A binder for this site on a JAB domain-containing protein faces a mixed chemical problem. A helix lies beside a β-strand, and nonpolar side chains, which favor burial, sit among arginines and backbone groups that need water or polar partners.

The target sequence is: MSHAITMTAAAWDTIRQEVSAVADGAETGGILLGHDLGDTLHVTIAGDPGPNAKRTPDRFLRDRDHAEQLAAQAWEKDRAQWVGEWHTHPATPPVPSPIDLTSYARHLHDPDLNFDRFVSVIIGRDGDNQTGVAGWIITDGAATLVPLRIGELQ

The starting minibinder, 83 residues long, is: MKKKKIKRLIVIVIYGKDGTITALFDFAKVDEYEEVLKELLKEVKEDKDYDNYEYISVFVWNADVDTEEVELKYVKSKTIKFN

Computed backbone of the complex, before any changes:
């Protein structure tokens, strides 16, 4: 049975607002928080990049302290867990780059993070004038394209 | 970049007849790279889902993996058609 990623309209709205605010050609992104429901990974909160994120045209490195604060707040509020990350590809398709795959491997092998799997949502280009969005389930040694379902208030 | 700290990132993108896409990825020391790639390709060919696989694309980069700001340099790629 294939897994799917679901995302609330509110989480998606945060992503859209950040993407719309960025005009410098650099990647932006943040963490994804929510709940692992078995066959579905459900995202309820998308984080903003924070003030100390490193952003280039082909790389996004999260502000770690900011992300940890967001994760702690989400846990305190409704037990939402850190389930993944999102980022943009300003000039390339929404497919993991080699840099992305390297980062995924580091996260999966970091004993302090304890991920068995996690979500990567990439917003990239789908043709010259169009935005593409893709959801990926990341496991040790594999990134698999899965359905991404966003709430009706998209 | 000095090869002593360089690893090779191997990515195998598997395209299935049903439209599925899976990227397998691993790191190997430069002197172990060919054996790691050979083992990954063997695993693909022996996978129980092999009949669904249409083709794969193999990509290789040199990667300095000691820092968060990893620099990648493209080495080569190859497409292999199954069935």

All structures and binding effects here are computed, so experiments might tell a different story. Substitutions are always in the binder, and each variant is built on and compared with the best design so far, called the current lead.

The first variant puts leucine in place of Ile21, in the second strand, and proline in place of Leu72, in a loop. Neither old residue has assignable contacts, because the starting design cannot be placed reliably on the target. The pair is predicted to be strongly advantageous, and this variant becomes the current lead. Leu21 rests against target Trp136 and Leu145 and forms a backbone hydrogen bond with the latter, while Pro72 meets target Pro98 and Ile99. Anchoring both strand and helix may settle the binder, though the two contributions cannot be separated.

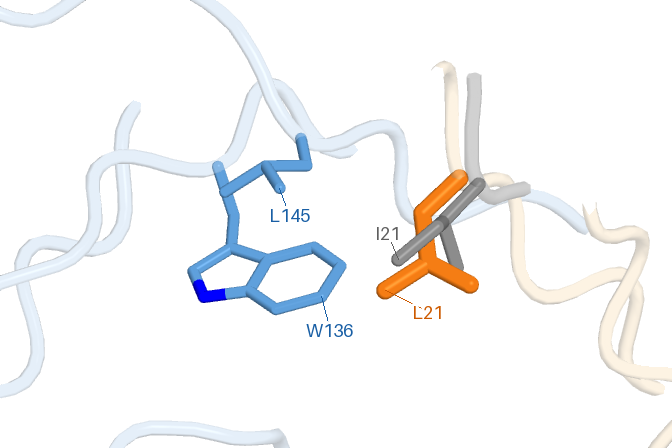
Leucine in place of Ile21 near target Trp136 and Leu145, with the old side chain gray, the new one orange and target residues blue. Throughout, dashed lines are the polar contacts of just the one model drawn; some don't hold up in repeat predictions, and the text doesn't count them.

Next comes leucine in place of Ala23, a second-strand residue whose backbone pairs with target Ala143. The predicted effect is positive, and Leu23 is kept. The pairing persists, and the side chain now reaches target Val95, Pro96, Leu101 and Trp136, probably filling a nonpolar space that alanine leaves open.

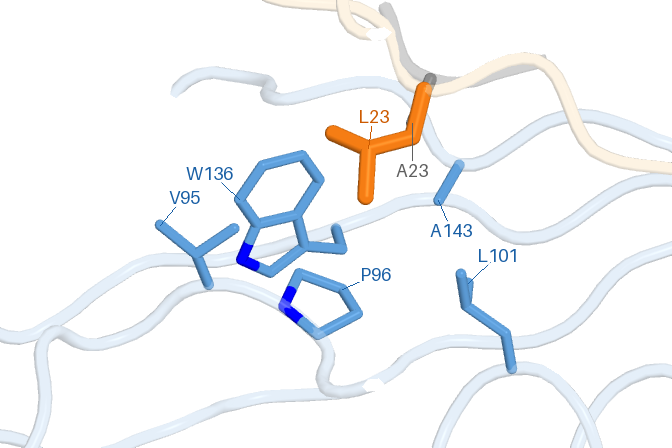
Leucine in place of Ala23, with target Val95, Pro96, Leu101, Trp136 and Ala143.

Binder Leu9, in the first strand, touches target Pro98 and Leu101, and the loop backbone at Thr67 hydrogen-bonds to target Arg106. Phenylalanine in place of Leu9 with isoleucine in place of Thr67 is predicted to be tolerated, leaving the lead unchanged. Phe9 lies against target Leu101 and Thr102. Ile67 loses the hydrogen bond, but binder Asp64 gains one to the same arginine, so gains may offset losses.

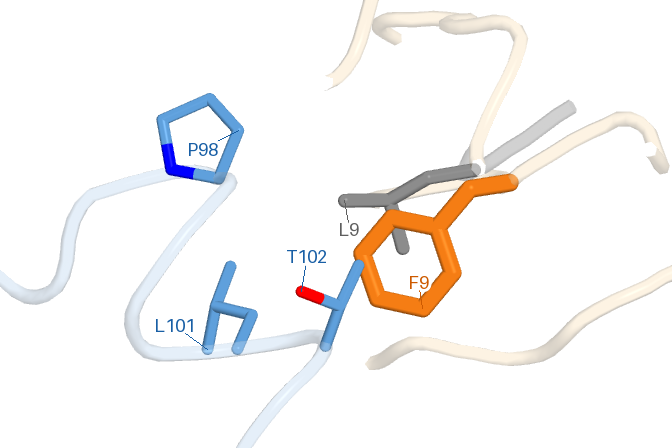
Phenylalanine in place of Leu9, with target Pro98, Leu101 and Thr102.

Another variant has methionine in place of Phe25, which contacts target Leu101, Gly141 and Ala142 from the second strand, and isoleucine in place of Val65, a loop residue against target Thr102 and Ala105. The predicted effect is negative. Met25 keeps the same partners, whereas Ile65 loses target Thr102. A poorer fit along the helix is plausible, but either substitution could be responsible.

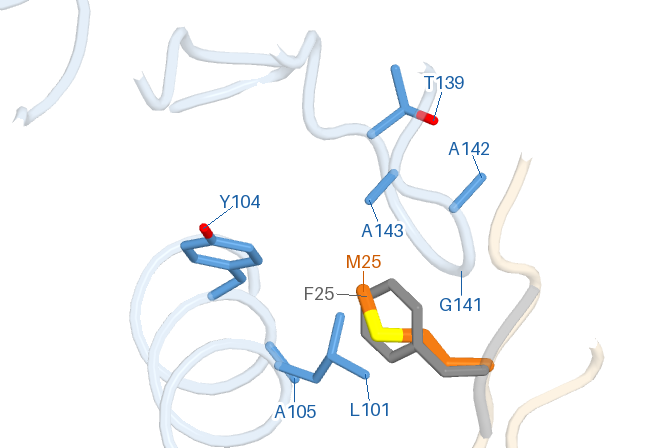
Methionine in place of Phe25, with target residues including Leu101, Gly141 and Ala142.

Valine in place of Leu9 alters only the side chain facing target Pro98 and Leu101. It is predicted to be severely damaging. Val9 merely grazes target Thr102, suggesting that it lacks the reach of leucine or phenylalanine.

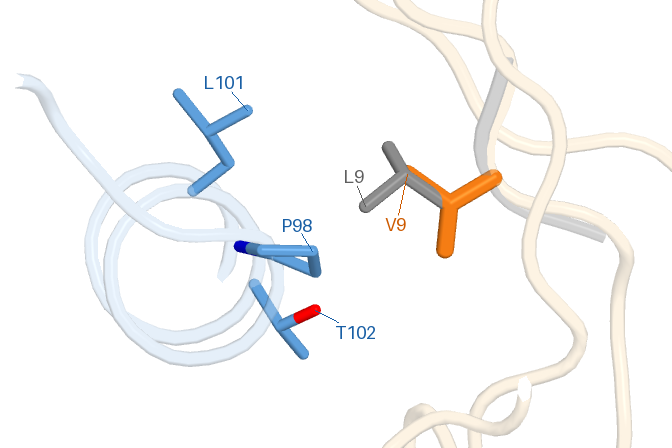
Valine in place of Leu9, with target Pro98, Leu101 and Thr102.

Isoleucine in place of Val11, which touches target Leu101 from the first strand, comes with arginine in place of Phe27, which covers target Thr102 and Ala105 from the second. The predicted effect is strongly negative. Ile11 adds target Pro98, and Arg27 gives up target Thr102 while hydrogen-bonding to His109. Crowding at position 11 or the exchange of a ring for a charge may outweigh these additions.

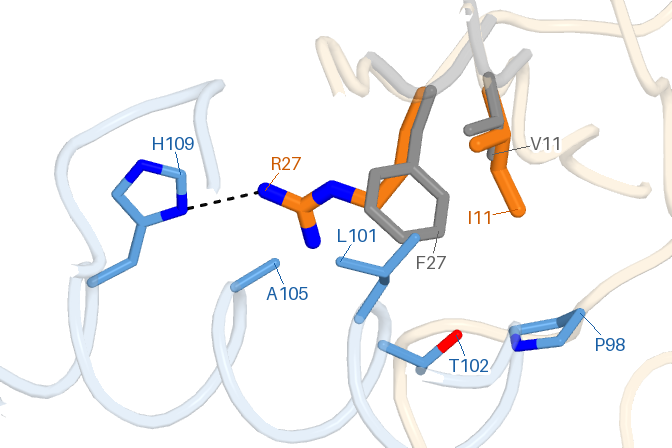
Isoleucine in place of Val11 and arginine in place of Phe27, with target Pro98, Leu101, Thr102, Ala105 and His109.

Binder Glu68, in the fourth strand, forms a salt bridge with target Arg106 and a backbone hydrogen bond to target Arg59. Glutamine in place of Glu68 is predicted to be tolerated, but is not adopted. Only the salt bridge disappears, implying that this charge pair adds little, perhaps because water competes for both partners.

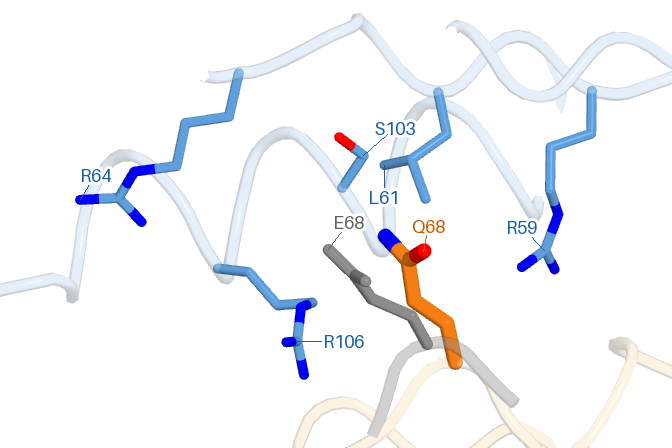
Glutamine in place of Glu68, with target residues including Arg59 and Arg106.

Glutamine in place of Glu68 returns alongside lysine in place of Leu9, the neighbor of target Pro98 and Leu101. This combination is predicted to be highly damaging, and no dependable bound arrangement emerges. Since glutamine alone is neutral, lysine is the likely cause, bringing charge to a nonpolar patch.

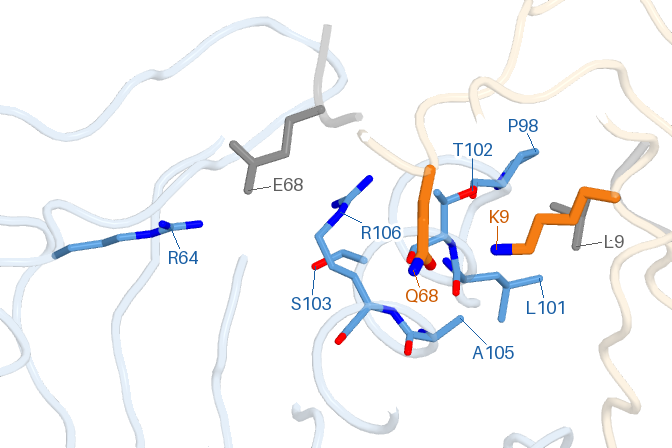
Lysine in place of Leu9 and glutamine in place of Glu68, overlaid on the earlier pose near target Pro98, Leu101 and Arg106.

Glutamate in place of Asp64, which skims target Thr102 and Arg106, is paired with tyrosine in place of the salt-bridging Glu68. The predicted effect is neutral, and the lead stands. Glu64 makes no lasting contact, while Tyr68 lies against target Arg59, Leu61 and Arg106. Ring packing may stand in for the charge pair.

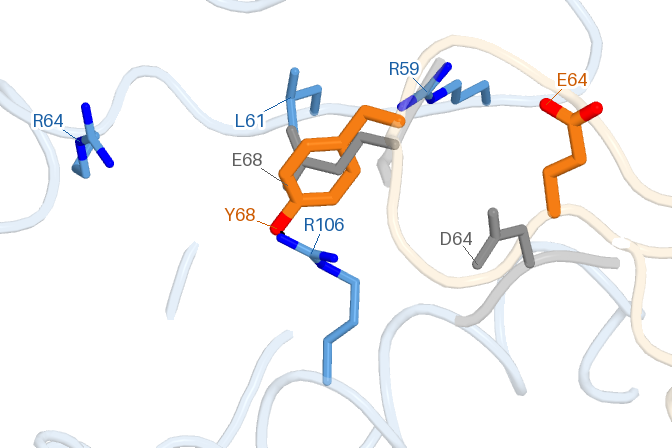
Glutamate in place of Asp64 and tyrosine in place of Glu68, with target Arg59, Leu61, Arg64 and Arg106.

Lysine in place of Phe25 and methionine in place of Phe27 change the two rings lying along target Leu101, Thr102 and Ala105. A large negative effect is predicted, and the binder's position becomes uncertain. The rings probably supply important nonpolar surface, although neither is tested alone.

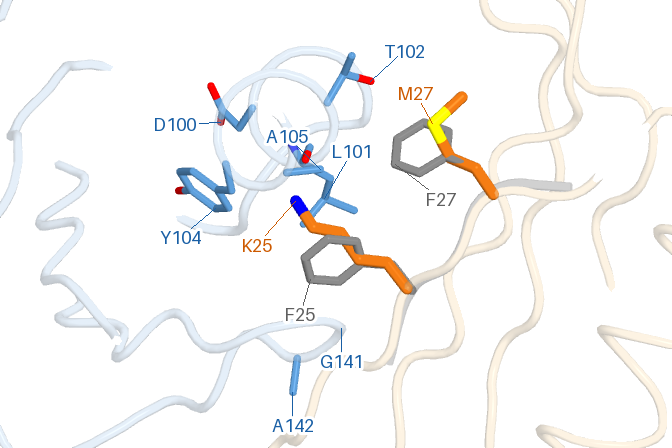
Lysine in place of Phe25 and methionine in place of Phe27, overlaid on the earlier pose near target Leu101, Thr102 and Ala105.

The following variant has isoleucine in place of Leu23, which sits among target Val95, Pro96, Leu101 and Trp136, and glutamate in place of Leu24, which brushes target Gly141 and Ala142. It is predicted to be damaging. Ile23 loses target Val95, and Glu24 remains peripheral. Branching nearer the backbone may fit less well, or glutamate may weaken the strand.

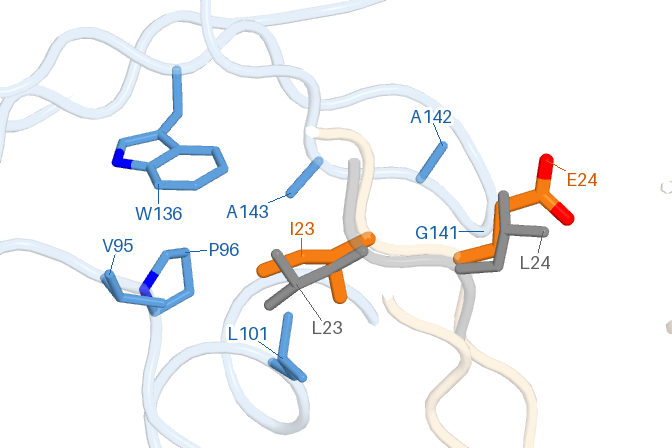
Isoleucine in place of Leu23 and glutamate in place of Leu24, with target residues including Val95, Trp136 and Ala142.

Isoleucine in place of Thr22, lightly touching target Ala143 and Thr144, accompanies leucine in place of Val65, which meets target Thr102 and Ala105. The pair is predicted to be advantageous, and both are carried forward. Ile22 still makes little contact, while Leu65 packs against target Ala105 and Arg106. Isoleucine may stabilize the strand, or leucine may suit the arginine's hydrocarbon stem. Binder Leu9 loses target Leu101 here, so that particular contact seems dispensable.

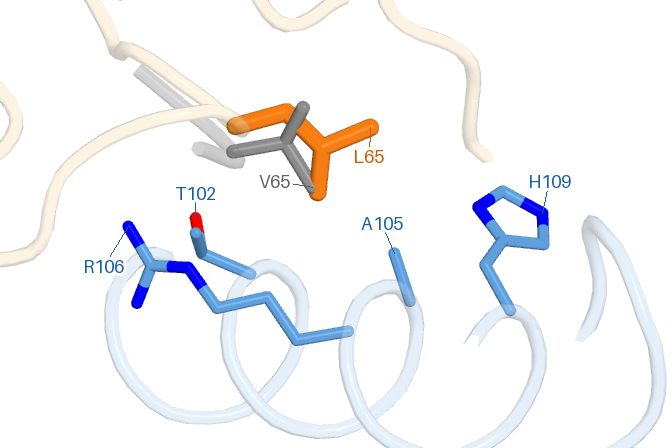
Leucine in place of Val65, with target Thr102, Ala105, Arg106 and His109.

Alanine in place of Ser77 changes a fifth-strand residue with no persistent target contact. The predicted effect is positive, and Ala77 joins the current lead. It also stays off the interface, but binder Thr67 gains a backbone hydrogen bond to target Arg59, and binder Glu68 meets target Ser103. Any benefit is presumably indirect.

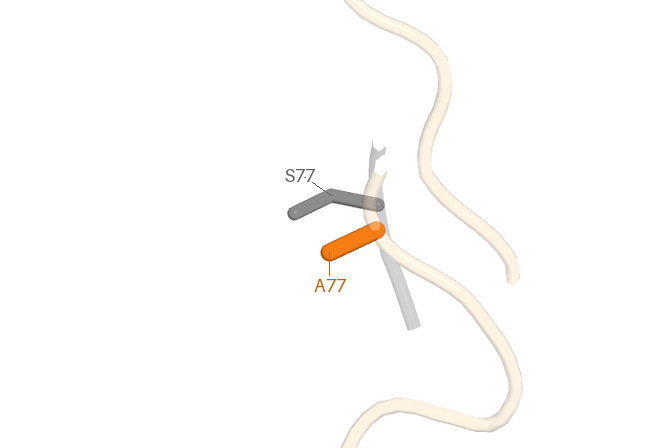
Alanine in place of Ser77, with no target residue close enough to draw.

Threonine in place of Glu71, a loop residue clear of the target, is predicted to be tolerated. Thr71 likewise finds no partner and is not kept.

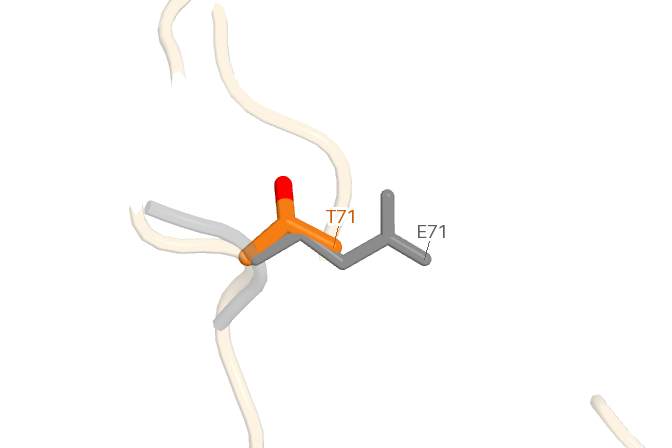
Threonine in place of Glu71, with no target residue nearby.

For asparagine in place of Asp26, which has no stable target contact, the predicted effect is neutral, and the lead stays. Asn26 has none either, probably because strand side chains alternate and this one faces away.

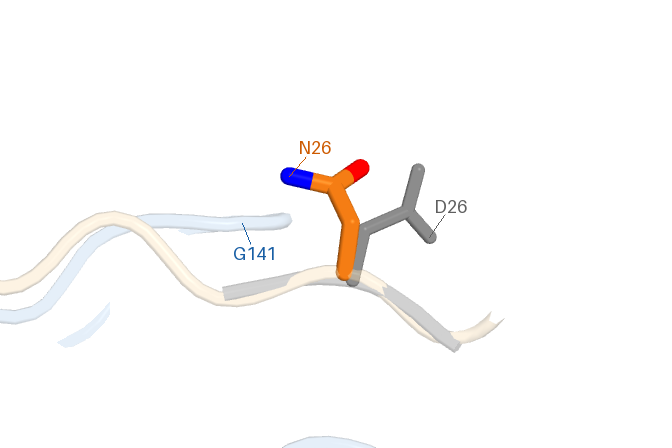
Asparagine in place of Asp26, with target Gly141.

Phenylalanine in place of Gly16, off the interface, is combined with tyrosine in place of Trp61, which rests on target Pro98 from the third strand. Together they are predicted to be tolerated, and neither is retained. Phe16 stays out of contact and Tyr61 still meets the proline, suggesting that either ring can serve.

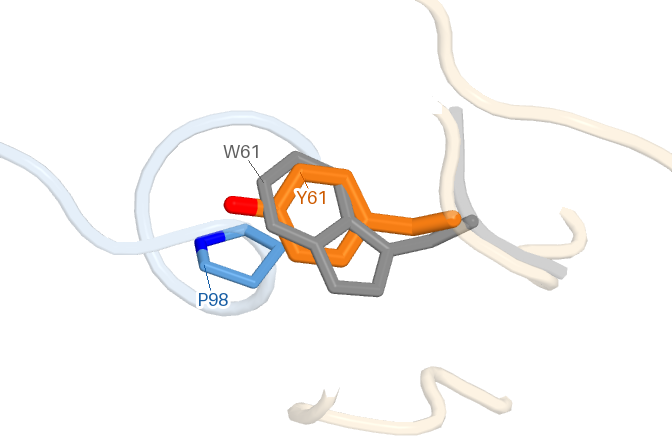
Tyrosine in place of Trp61, with target Pro98.

Leucine in place of Met1 and tyrosine in place of Lys45 alter a terminus and a helix position, neither engaging the target. Essentially no change is predicted, so the lead remains. The new side chains also lack target partners.

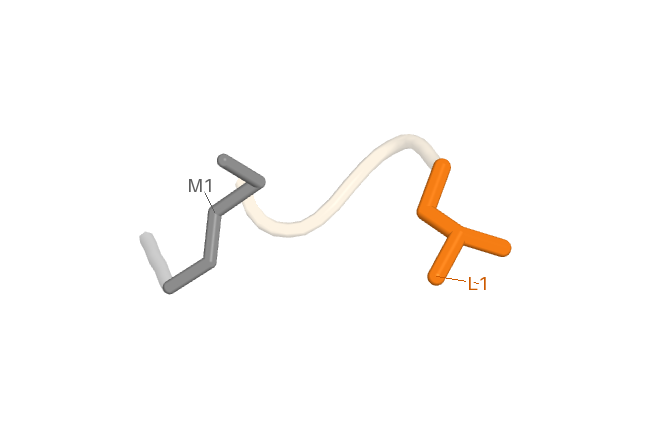
Leucine in place of Met1, with the old binder overlaid on the new pose and no target residue nearby.

Arginine in place of Val11 and tyrosine in place of Phe27 revisit the contacts with target Leu101, Thr102 and Ala105. The predicted effect is strongly negative. The binder docks differently, with Arg11 on target Val95 and Tyr27 out of contact. The original interface may be unable to bury the added polar groups.

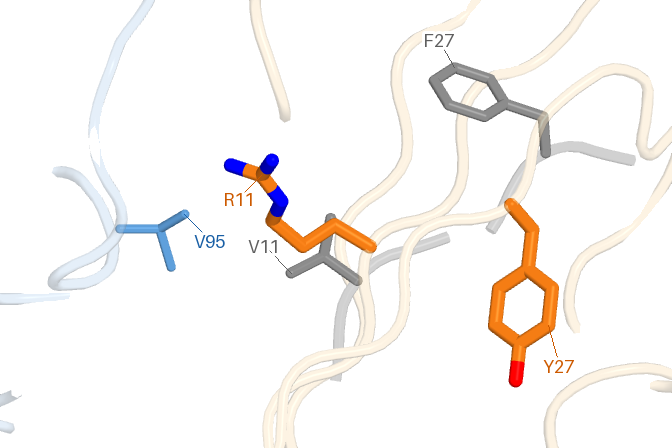
Arginine in place of Val11 and tyrosine in place of Phe27 near target Val95, with the old binder overlaid on the new pose.

Aspartate in place of Ile22 comes with alanine in place of Asp66. The old residues only graze the target, the former at Ala143 and Thr144, the latter at Arg106. The variant is predicted to be severely damaging. Asp22 remains marginal and Ala66 makes no lasting contact, but binder Leu21 loses both its packing and its backbone bond with target Leu145. Aspartate, a poor strand former, may fray this pairing, though Ala66 could contribute.

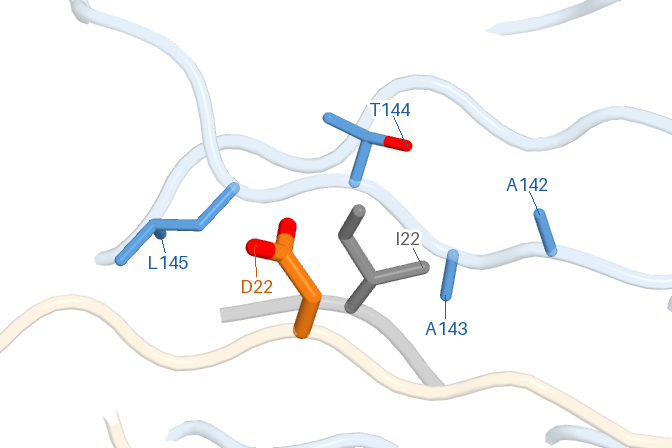
Aspartate in place of Ile22, with target Ala142, Ala143, Thr144 and Leu145.

The best design overall carries Leu21, Ile22, Leu23, Leu65, Pro72 and Ala77. It has a confidently modelled interface and a large predicted advantage over the start.

Its sequence is: MKKKKIKRLIVIVIYGKDGTLILLFDFAKVDEYEEVLKELLKEVKEDKDYDNYEYISVFVWNADLDTEEVEPKYVKAKTIKFN

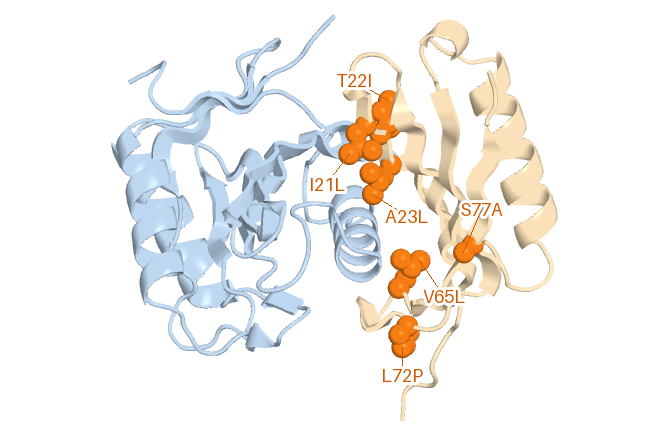
The final complex, with the target pale blue, the binder pale orange and side chains that differ from the start as orange spheres.

The predictions favor a binder strand whose positions 21, 23 and 25 pair with the backbone of target Leu145, Ala143 and Gly141. Leucine suits position 21, against target Trp136 and Leu145, and position 23, among target Val95, Pro96, Leu101 and Trp136. Along the target helix, they favor phenylalanines at binder positions 25 and 27, valines at 11 and 70, a large nonpolar side chain at 9, an aromatic ring at 61 and leucine at 65. Position 68 meets the target's arginines but appears not to need a charge.

The predictions argue against shortening position 9. With less certainty, since these substitutions come in pairs, they also discourage positive charge at 9, 11, 25 or 27, isoleucine at 23, and acidic residues at 22 or 24 within the pairing strand.